A binder at this site on a CoA-binding protein from a Gammaproteobacteria bacterium has to fit a chemically mixed surface of loops, helices and strand. Nonpolar groups, which favor burial, lie among charged and polar groups, which give up water at a cost unless they find a partner. The binder is a helical miniprotein of 89 residues.

Target sequence: MALSVAIIGASHKAQRYAYKAQVMLMDYKHTVFPVSGNGREILGVEGYNSIKQITHPVDTVTFYLNAGLHENIKQDVLSIKPRRIIFNPGTESTKLEQFYQQHGIETLEACTLVMLRTDQFE

Starting binder: DEDEDEDEDEDGLSDEVEEEMGKYFELFEKIAPVAKKIKKNRKDPEIYKKLKEIFEEYVAEMKQPAKSGSESEQRYVRQYVALLYRFAQ

In silico complex, binder last:
């Protein structure tokens, strides 16, 4: 089943895990919305410089962004009302998880690539 | 000229964190074929023991508890082991 996924901290650099995650999400036929500081197009997909610019429903937000930087945008993330948020290794924050959980949003600490390869992303 | 690619590096994620992400994924690639065999032999404790030993060796090589950035690693290790057991069910 195809999901709509916002990638926060998206990268056009092939060595970054956000890039690898976008490649694999697209290979698994998910719709991706890459969000980065400059909003550039990545892998032929239109980019956004703020999650609020995404006018389509977003099921999952996967984070490749430092927790301190994430704190600055948490209200924007909340405003798009995703079903769940994935904190990839190195992005975890108990404070942010509690914030989202208080608003009924599921939070996961997991590697997005592993979830995809184990059929646990959907 | 100095603005090339720098905006995307402002995600605040260090090379060490990126390396750690890679090690978790590479570990999965090493043990997934063995874990798939567990689905056919889910009652064999020796296969689970072998997977656990491989996983513990890899975690010990990758991180020491004294490193400040490793507190979440135990959580990911437990989740990853649970994932492998569930995958084998």
């Amino acid at each position: 089943m195809a999901l709509s996924v916002a990638i926060i901290g998206a990268s056009h650099k092939a060595q970054r895990y956000a890039y690898k995650a976008q490649v694999m999400l697209m290979d698994y036929k998910h719709t991706v919305f890459p969000v980065s500081g400059n909003g550039r197009e990545i892998l032929g997909v239109e980019g956004y410089n703020s999650i609020k610019q995404i006018t389509h429903p977003v099921d999952t937000v996967t984070f490749y962004l430092n927790a301190g930087l994430h704190e600055n945008i948490k209200q924007d993330v909340l405003s798009i009302k995703p079903r769940r948020i994935i904190f990839n290794p190195g992005t975890e924050s108990t404070k942010l998880e509690q914030f989202y959980q208080q608003h009924g949003i599921e939070t996961l600490e997991a590697c997005t690539l592993v979830m995809l390869r184990t059929d646990q992303f959907e | 000229d100095e603005d090339e690619d720098e905006d995307e590096d402002e995600d605040g994620l260090s090379d060490e964190v990126e390396e750690e992400m890679g090690k978790y994924f590479e570990l999965f690639e090493k043990i997934a074929p063995v874990a798939k065999k567990i689905k056919k032999n889910r009652k064999d404790p020796e296969i689970y023991k072998k997977l656990k030993e491989i996983f513990e060796e890899y975690v010990a090589e990758m991180k020491q508890p004294a490193k400040s950035g490793s507190e979440s690693e135990q959580r990911y290790v437990r989740q990853y082991v649970a994932l492998l057991y569930r995958f084998a069910q």

All structures and outcomes here are computed by a structural model, so the effects are plausible predictions that no measurement has verified. The starting binder has no reliably modelled position on the target and serves as the first working design. Each candidate adds mutations to the current working design and is compared with it.

## Candidate 1: F28W

F28W enlarges an aromatic side chain in binder helix 2, where no contacts can yet be assigned. The ranking is essentially unchanged, and the mutation is dropped. The complex remains too uncertain to show how tryptophan fits.

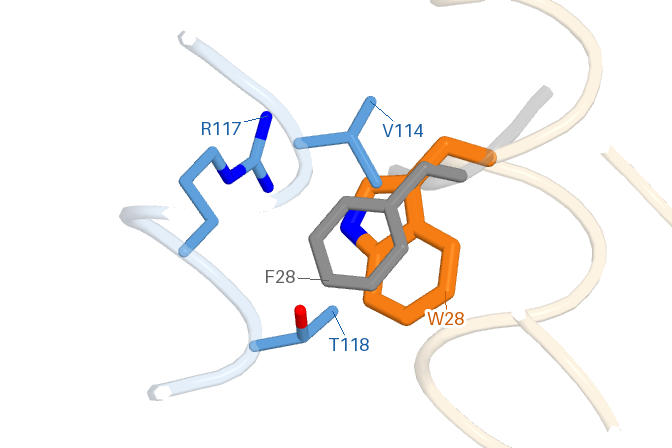
F28W near target V114, R117 and T118, with the old side chain in gray, the new one in orange and target residues in blue. Dashes in these pictures mark polar contacts in a single prediction; a bond that most other predictions lack is treated as absent in the text.

## Candidate 2: R75K

R75K exchanges one positive side chain for another in helix 4, again with no dependable contacts beforehand. The candidate ranks about level and is not kept. K75 forms a salt bridge with target E92 and lies against target E109, but this pairing of opposite charges brings no overall advantage here.

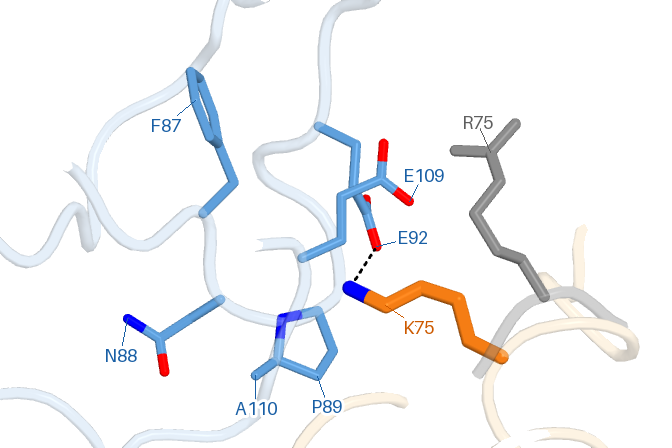
R75K with target residues including P89, E92 and E109.

## Candidate 3: F25Y

F25Y adds a hydroxyl to a helix 2 ring whose partners are still undefined. The result is expected to be a stronger binder and becomes the working design. Y25 rests against target Y17, L113 and V114 and hydrogen-bonds to target R117. The ring suits this nonpolar patch, and the added polar contact may help settle the binder's position at this stage.

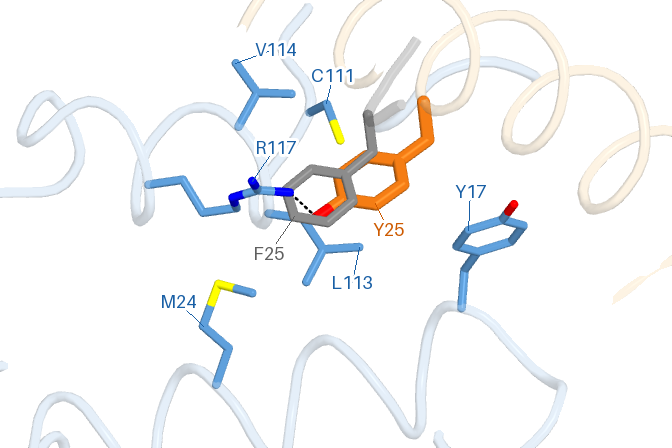
F25Y with target residues including Y17, L113, V114 and R117.

## Candidate 4: Y80W

In helix 4, Y80 lies against target V114. Y80W is predicted to be tolerated, without benefit, and is set aside. W80 keeps that contact, and binder Q79 now meets target E109. Either ring seems able to cover the valine.

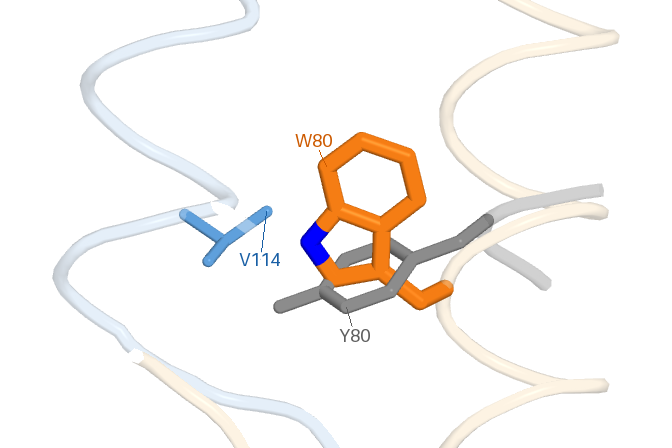
Y80W beside target V114.

## Candidate 5: D7Q

D7Q removes a negative charge from helix 1, where D7 only grazes target K13. The modelled interaction is about as strong as before, so D7 stays. Q7 finds no consistent partner, and binder Y80 loses contact with target V114. The aspartate probably contributes little.

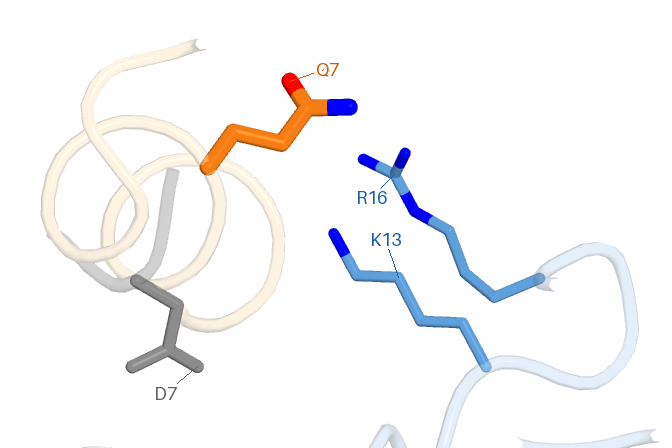
D7Q near target K13 and R16, with the old binder superposed on the new pose.

## Candidate 6: E10M

E10, also in helix 1, brushes target G37 and N38. Replacing it with nonpolar methionine leaves the ranking much the same, and the mutation is not adopted. M10 just reaches target G37, apparently finding little to bury itself against.

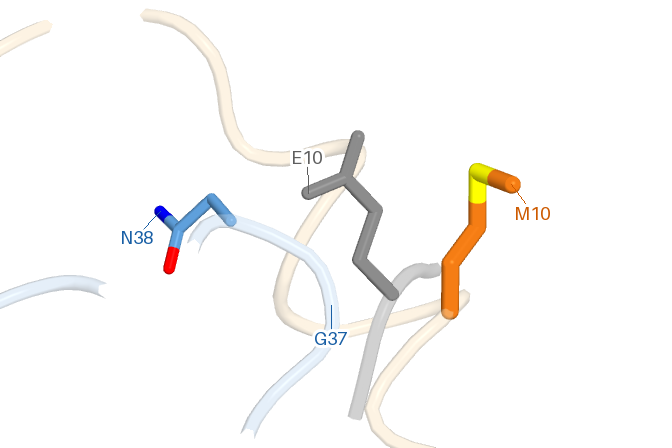
E10M near target G37 and N38.

## Candidate 7: D11H

D11H replaces a helix 1 acid in marginal contact with target G9, A10 and S11. It is predicted to be neutral and is not retained. H11 skims target S11, R16 and Y64, while binder E6 gains a salt bridge with target R40. The histidine seems to trade one loose arrangement for another.

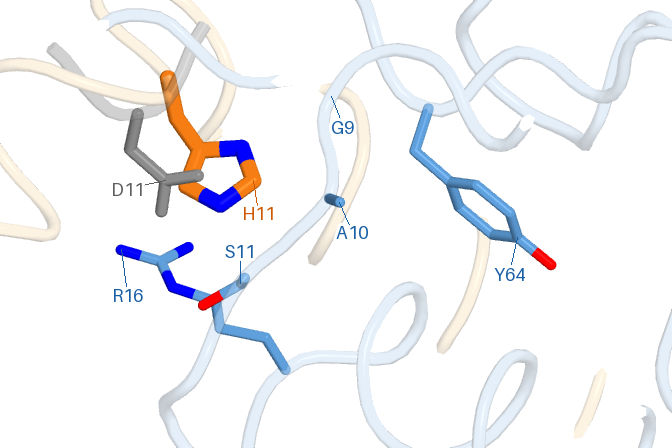
D11H with target G9, A10, S11, R16 and Y64.

## Candidate 8: E4D, F28K and Y76F

E4D shortens a helix 1 residue with no regular partner. F28K removes a ring that covers target V114, R117 and T118. Y76F, in helix 4, strips the hydroxyl from a tyrosine that lies against target P89, E92, E109 and A110 and hydrogen-bonds to target E92 and the backbone of F87 and A110.

The candidate ranks lower and is discarded. It no longer has a well-defined position on the target. Lysine near target V114 and the positive R117 is a plausible cause, as are the lost hydrogen bonds, but the mutations cannot be separated.

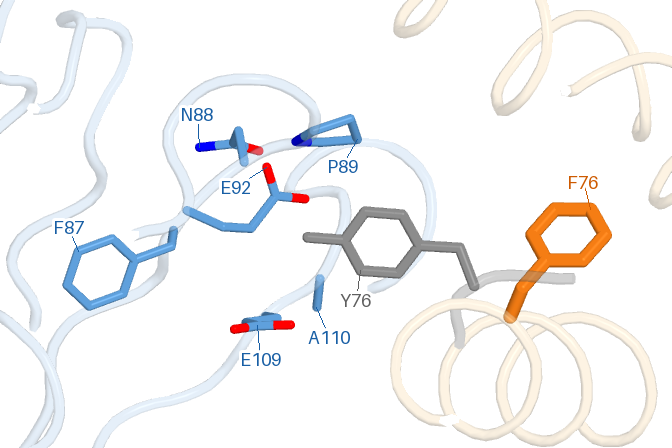
Y76F with target residues including F87, P89, E92, E109 and A110.

## Candidate 9: E10G, F28L and Y80Q

E10G removes a side chain that lightly touches target G37 and N38. F28L replaces the ring on target V114, R117 and T118, and Y80Q replaces the other ring on V114. Together they are predicted to be damaging, and none is kept. The binder's placement again becomes uncertain. Less aromatic cover over target V114 may be responsible, although glycine could also loosen helix 1.

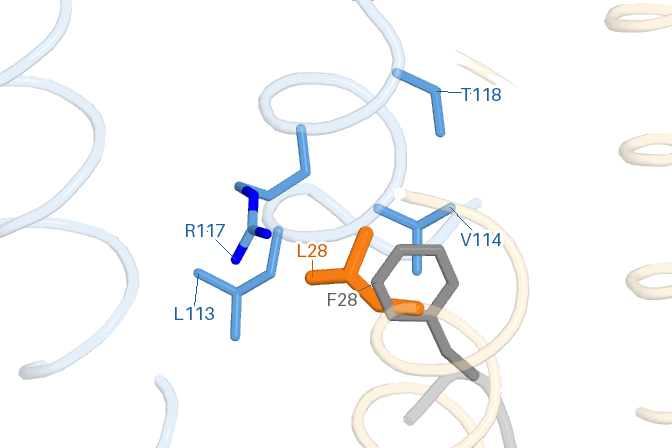
F28L with target L113, V114, R117 and T118.

## Candidate 10: R75K

R75K is tried again, now with Y25 present and R75 forming a salt bridge to target E109. The modelled interaction gets stronger, and this becomes the working design. K75 keeps the salt bridge, binder R86 gains a hydrogen bond to target Q120, and binder V17 leaves target T91. The local contacts do not explain the gain, but the contrast with candidate 2 suggests that the effect depends on the surrounding design.

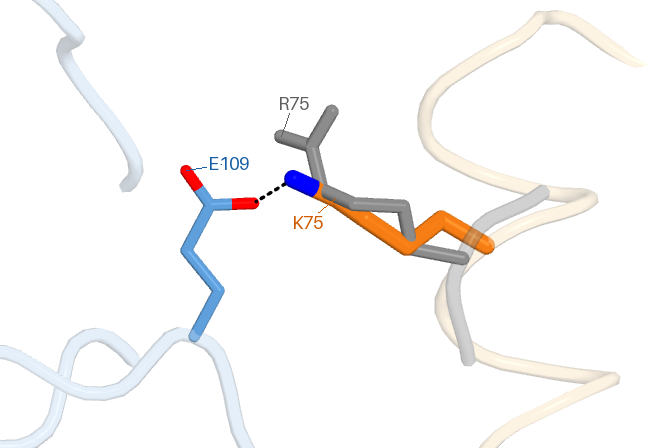
R75K beside target E109.

## Candidate 11: D11R and L83A

D11R reverses the charge of a residue that now grazes target A10. L83A trims a helix 4 leucine that contacts target T118 and Q120 and has a backbone hydrogen bond to Q120. The pair ranks higher, and both mutations are carried forward.

R11 lightly touches target Y64, L65 and L69, while A83 keeps only target T118. Binder loop residue L13 gains packing on target T91 and a backbone hydrogen bond to target R16. Binder E20 leaves target P89 and G90, and binder M21 leaves target C111. The binder seems to reseat itself, which either mutation could cause.

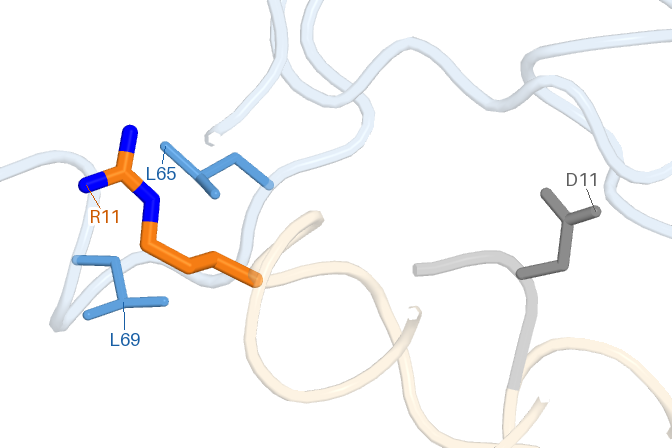
D11R near target L65 and L69, with the old binder superposed on the new pose.

## Candidate 12: F87H

Binder F87, in helix 4, rests on target T118 and D119. F87H is expected to give a weaker binder and is rejected. H87 retains only target T118. Binder L13 loses target R16 and T91, while binder V17, E20 and M21 gain target Y64, P89 and C111, respectively. The smaller, more polar ring probably holds this edge less well, letting the binder shift.

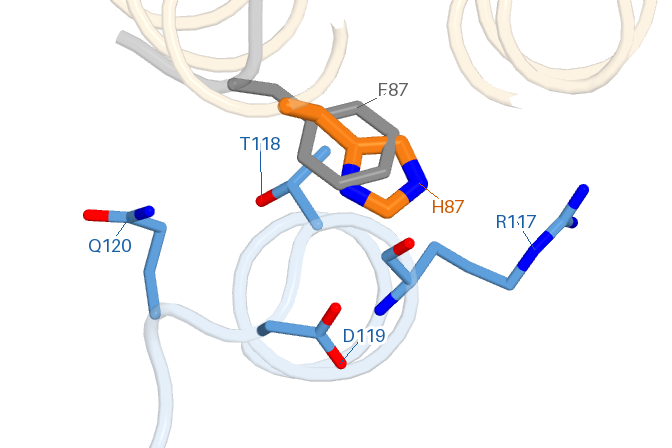
F87H with target R117, T118, D119 and Q120.

## Candidate 13: A83I and R86I

Both mutations put isoleucine in helix 4, where A83 contacts target T118 and R86 contacts target Q120. The candidate ranks far lower and is discarded. I83 hardly reaches target Q120, and I86 has no lasting partner. Binder L13 loses target R16 and T91 and binder Y80 loses target C111, despite new contacts from binder V17 and E20. Branched nonpolar side chains may fit this polar edge poorly, though neither is tested alone.

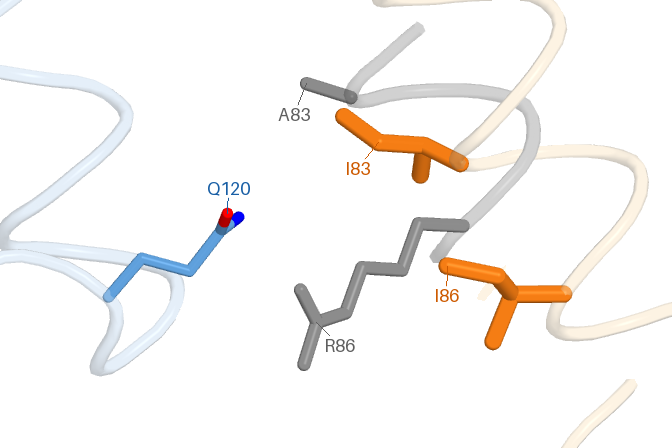
A83I and R86I near target Q120, with the old binder superposed on the new pose.

## Candidate 14: Y25F

Y25F restores the original ring at a position that contacts target Y17, L113 and V114. The reversal is predicted to be tolerated but no better, so Y25 remains. F25 keeps the same partners, and binder R11 gains a backbone hydrogen bond to target N66. Y25 had already lost its hydrogen bond to target R117, which may be why the hydroxyl is now dispensable.

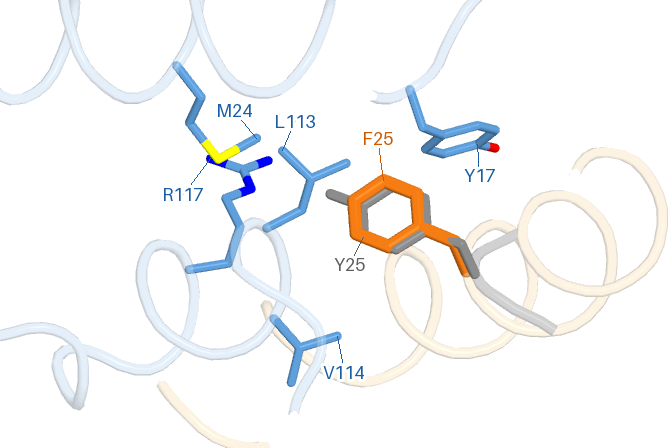
Y25F with target Y17, M24, L113, V114 and R117.

## Candidate 15: Y76N

Y76, whose contacts have narrowed to target P89, becomes a small polar asparagine. The modelled interaction gets much weaker, and the mutation is dropped. N76 still touches the proline, but binder L13 loses target R16 and T91, and binder F28 loses target T118. Binder E20 and M21 regain their earlier contacts. An amide is likely a poor cover for the nonpolar proline ring.

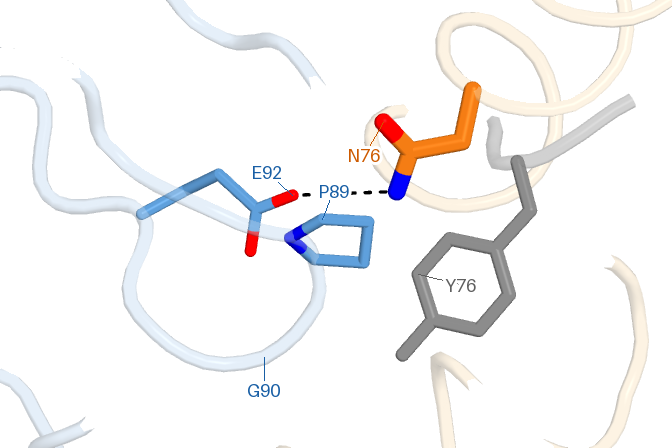
Y76N with target P89, G90 and E92.

## Candidate 16: E6S

E6S shortens a helix 1 residue that skims target H12 and K13. The ranking holds about steady, and the working design is unchanged. S6 has no persistent target contact, suggesting that little depends on this side chain.

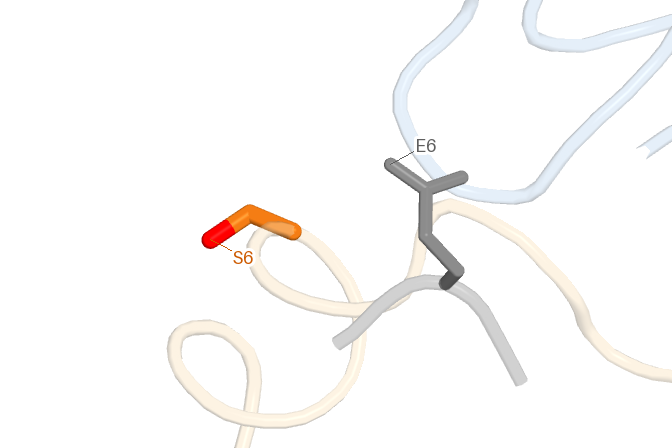
E6S with the old binder superposed on the new pose and no target residue close enough to be drawn.

## Candidate 17: Y76I

Y76I places a branched hydrocarbon where tyrosine meets target P89. It is predicted to be advantageous and enters the working design. I76 keeps the proline contact. Binder D9 gains a salt bridge with target K13 and binder R11 gains backbone hydrogen bonding to target N66, while binder L13 loses target T91 and binder Y25 loses target Y17. Set against asparagine, the result suggests that this position needs nonpolar surface, which need not be aromatic.

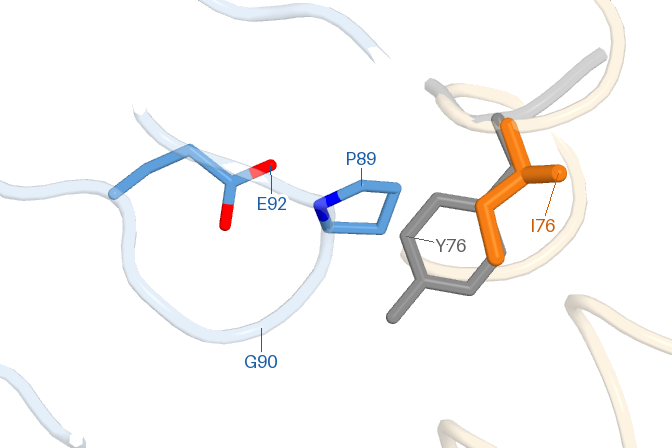
Y76I with target P89, G90 and E92.

## Candidate 18: D15E and F28W

In helix 2, D15E lengthens an acid that pairs with target R16, and F28W enlarges the ring on target V114, R117 and T118. This candidate is expected to be a much weaker binder and is not kept.

E15 preserves the salt bridge, but W28 contacts only target V114. Binder V17 loses target P89, binder K75 loses its salt bridge to target E92, and binder Q79 loses a hydrogen bond to the backbone of target E109. Tryptophan may be too bulky for this arrangement, a problem the unsettled candidate 1 could have hidden, but D15E may also contribute.

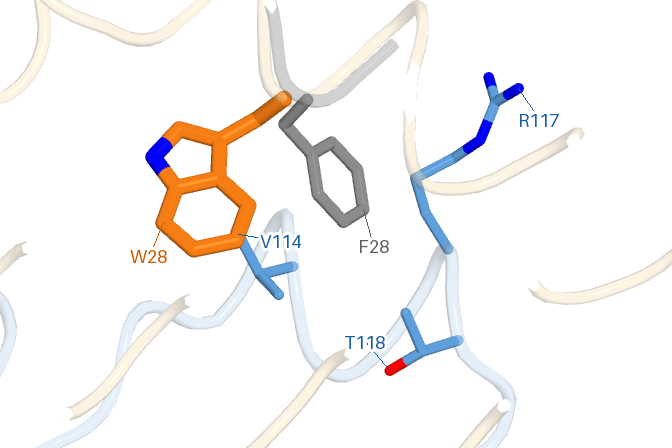
F28W with target V114, R117 and T118.

## Candidate 19: L13I, G22D and Y80W

L13I alters the loop residue lying on target Y64 and G90. G22D adds an acid to helix 2, where glycine makes only a backbone hydrogen bond to target Y17. Y80W enlarges the ring on target C111 and V114. The combination ranks higher and becomes the working design.

I13 contacts target Y64 and T91 and makes a backbone hydrogen bond to target R16. D22 keeps its backbone bond, adds packing and hydrogen bonding with target Y17, and forms a salt bridge with target K20. W80 retains the tyrosine's partners. Binder E29 gains contact with target R117, while binder Y25 loses target V114 and binder K75 loses packing on target E92. The charge pairing at D22 is a plausible source of the gain, but no candidate isolates it.

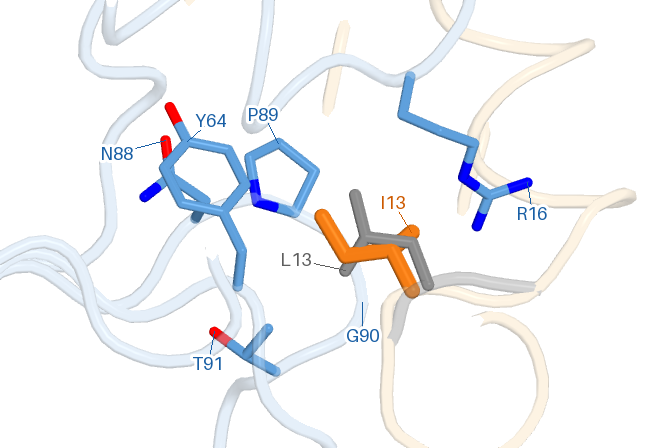
L13I with target R16, Y64, N88, P89, G90 and T91.

## The best design and what the target favors

Candidate 19 is the best design overall. It carries D11R, L13I, G22D, F25Y, R75K, Y76I, Y80W and L83A, ranks far above the start and has a confidently predicted interface.

Final binder: DEDEDEDEDERGISDEVEEEMDKYYELFEKIAPVAKKIKKNRKDPEIYKKLKEIFEEYVAEMKQPAKSGSESEQKIVRQWVAALYRFAQ

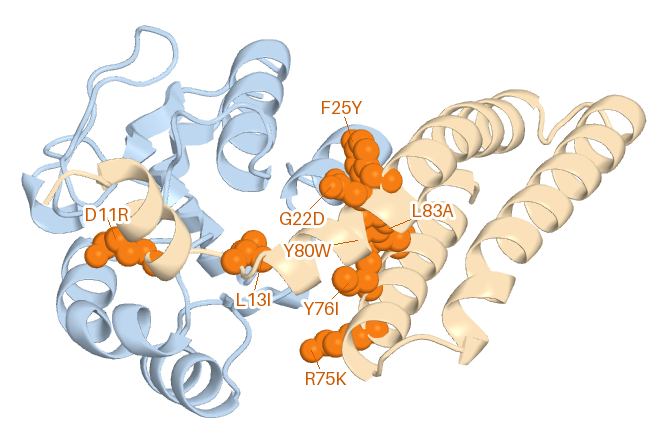
The final complex, with the target in pale blue, the binder in pale orange and side chains that differ from the start as orange spheres.

The predictions favor nonpolar cover over target P89 and the stretch from C111 to T118. Binder V17, M21 and I76 meet the proline, with isoleucine preferred to tyrosine at 76. Binder positions 25, 28, 80 and 87 suit aromatic rings: phenylalanine or tyrosine at 25, tyrosine or tryptophan at 80, and phenylalanine at 28 and 87. Binder I13 adds packing on target Y64 and T91.

Around this core, the modelled interface pairs opposite charges. Binder E4, D9, D22 and E29 meet target R40, K13, K20 and R117, respectively, binder D15 and E18 share target R16, and binder K75 bridges target E92 and E109. Binder R11 hydrogen-bonds to target N66, and binder A83 and R86 to target Q120. Most of these contacts are not tested individually, and binder positions 6, 7 and 10 appear permissive.

The predictions disfavor asparagine at binder position 76, histidine at 87 and paired isoleucines at 83 and 86. They also argue for keeping F28, since every replacement in a well-positioned binder ranks lower, although always alongside other mutations.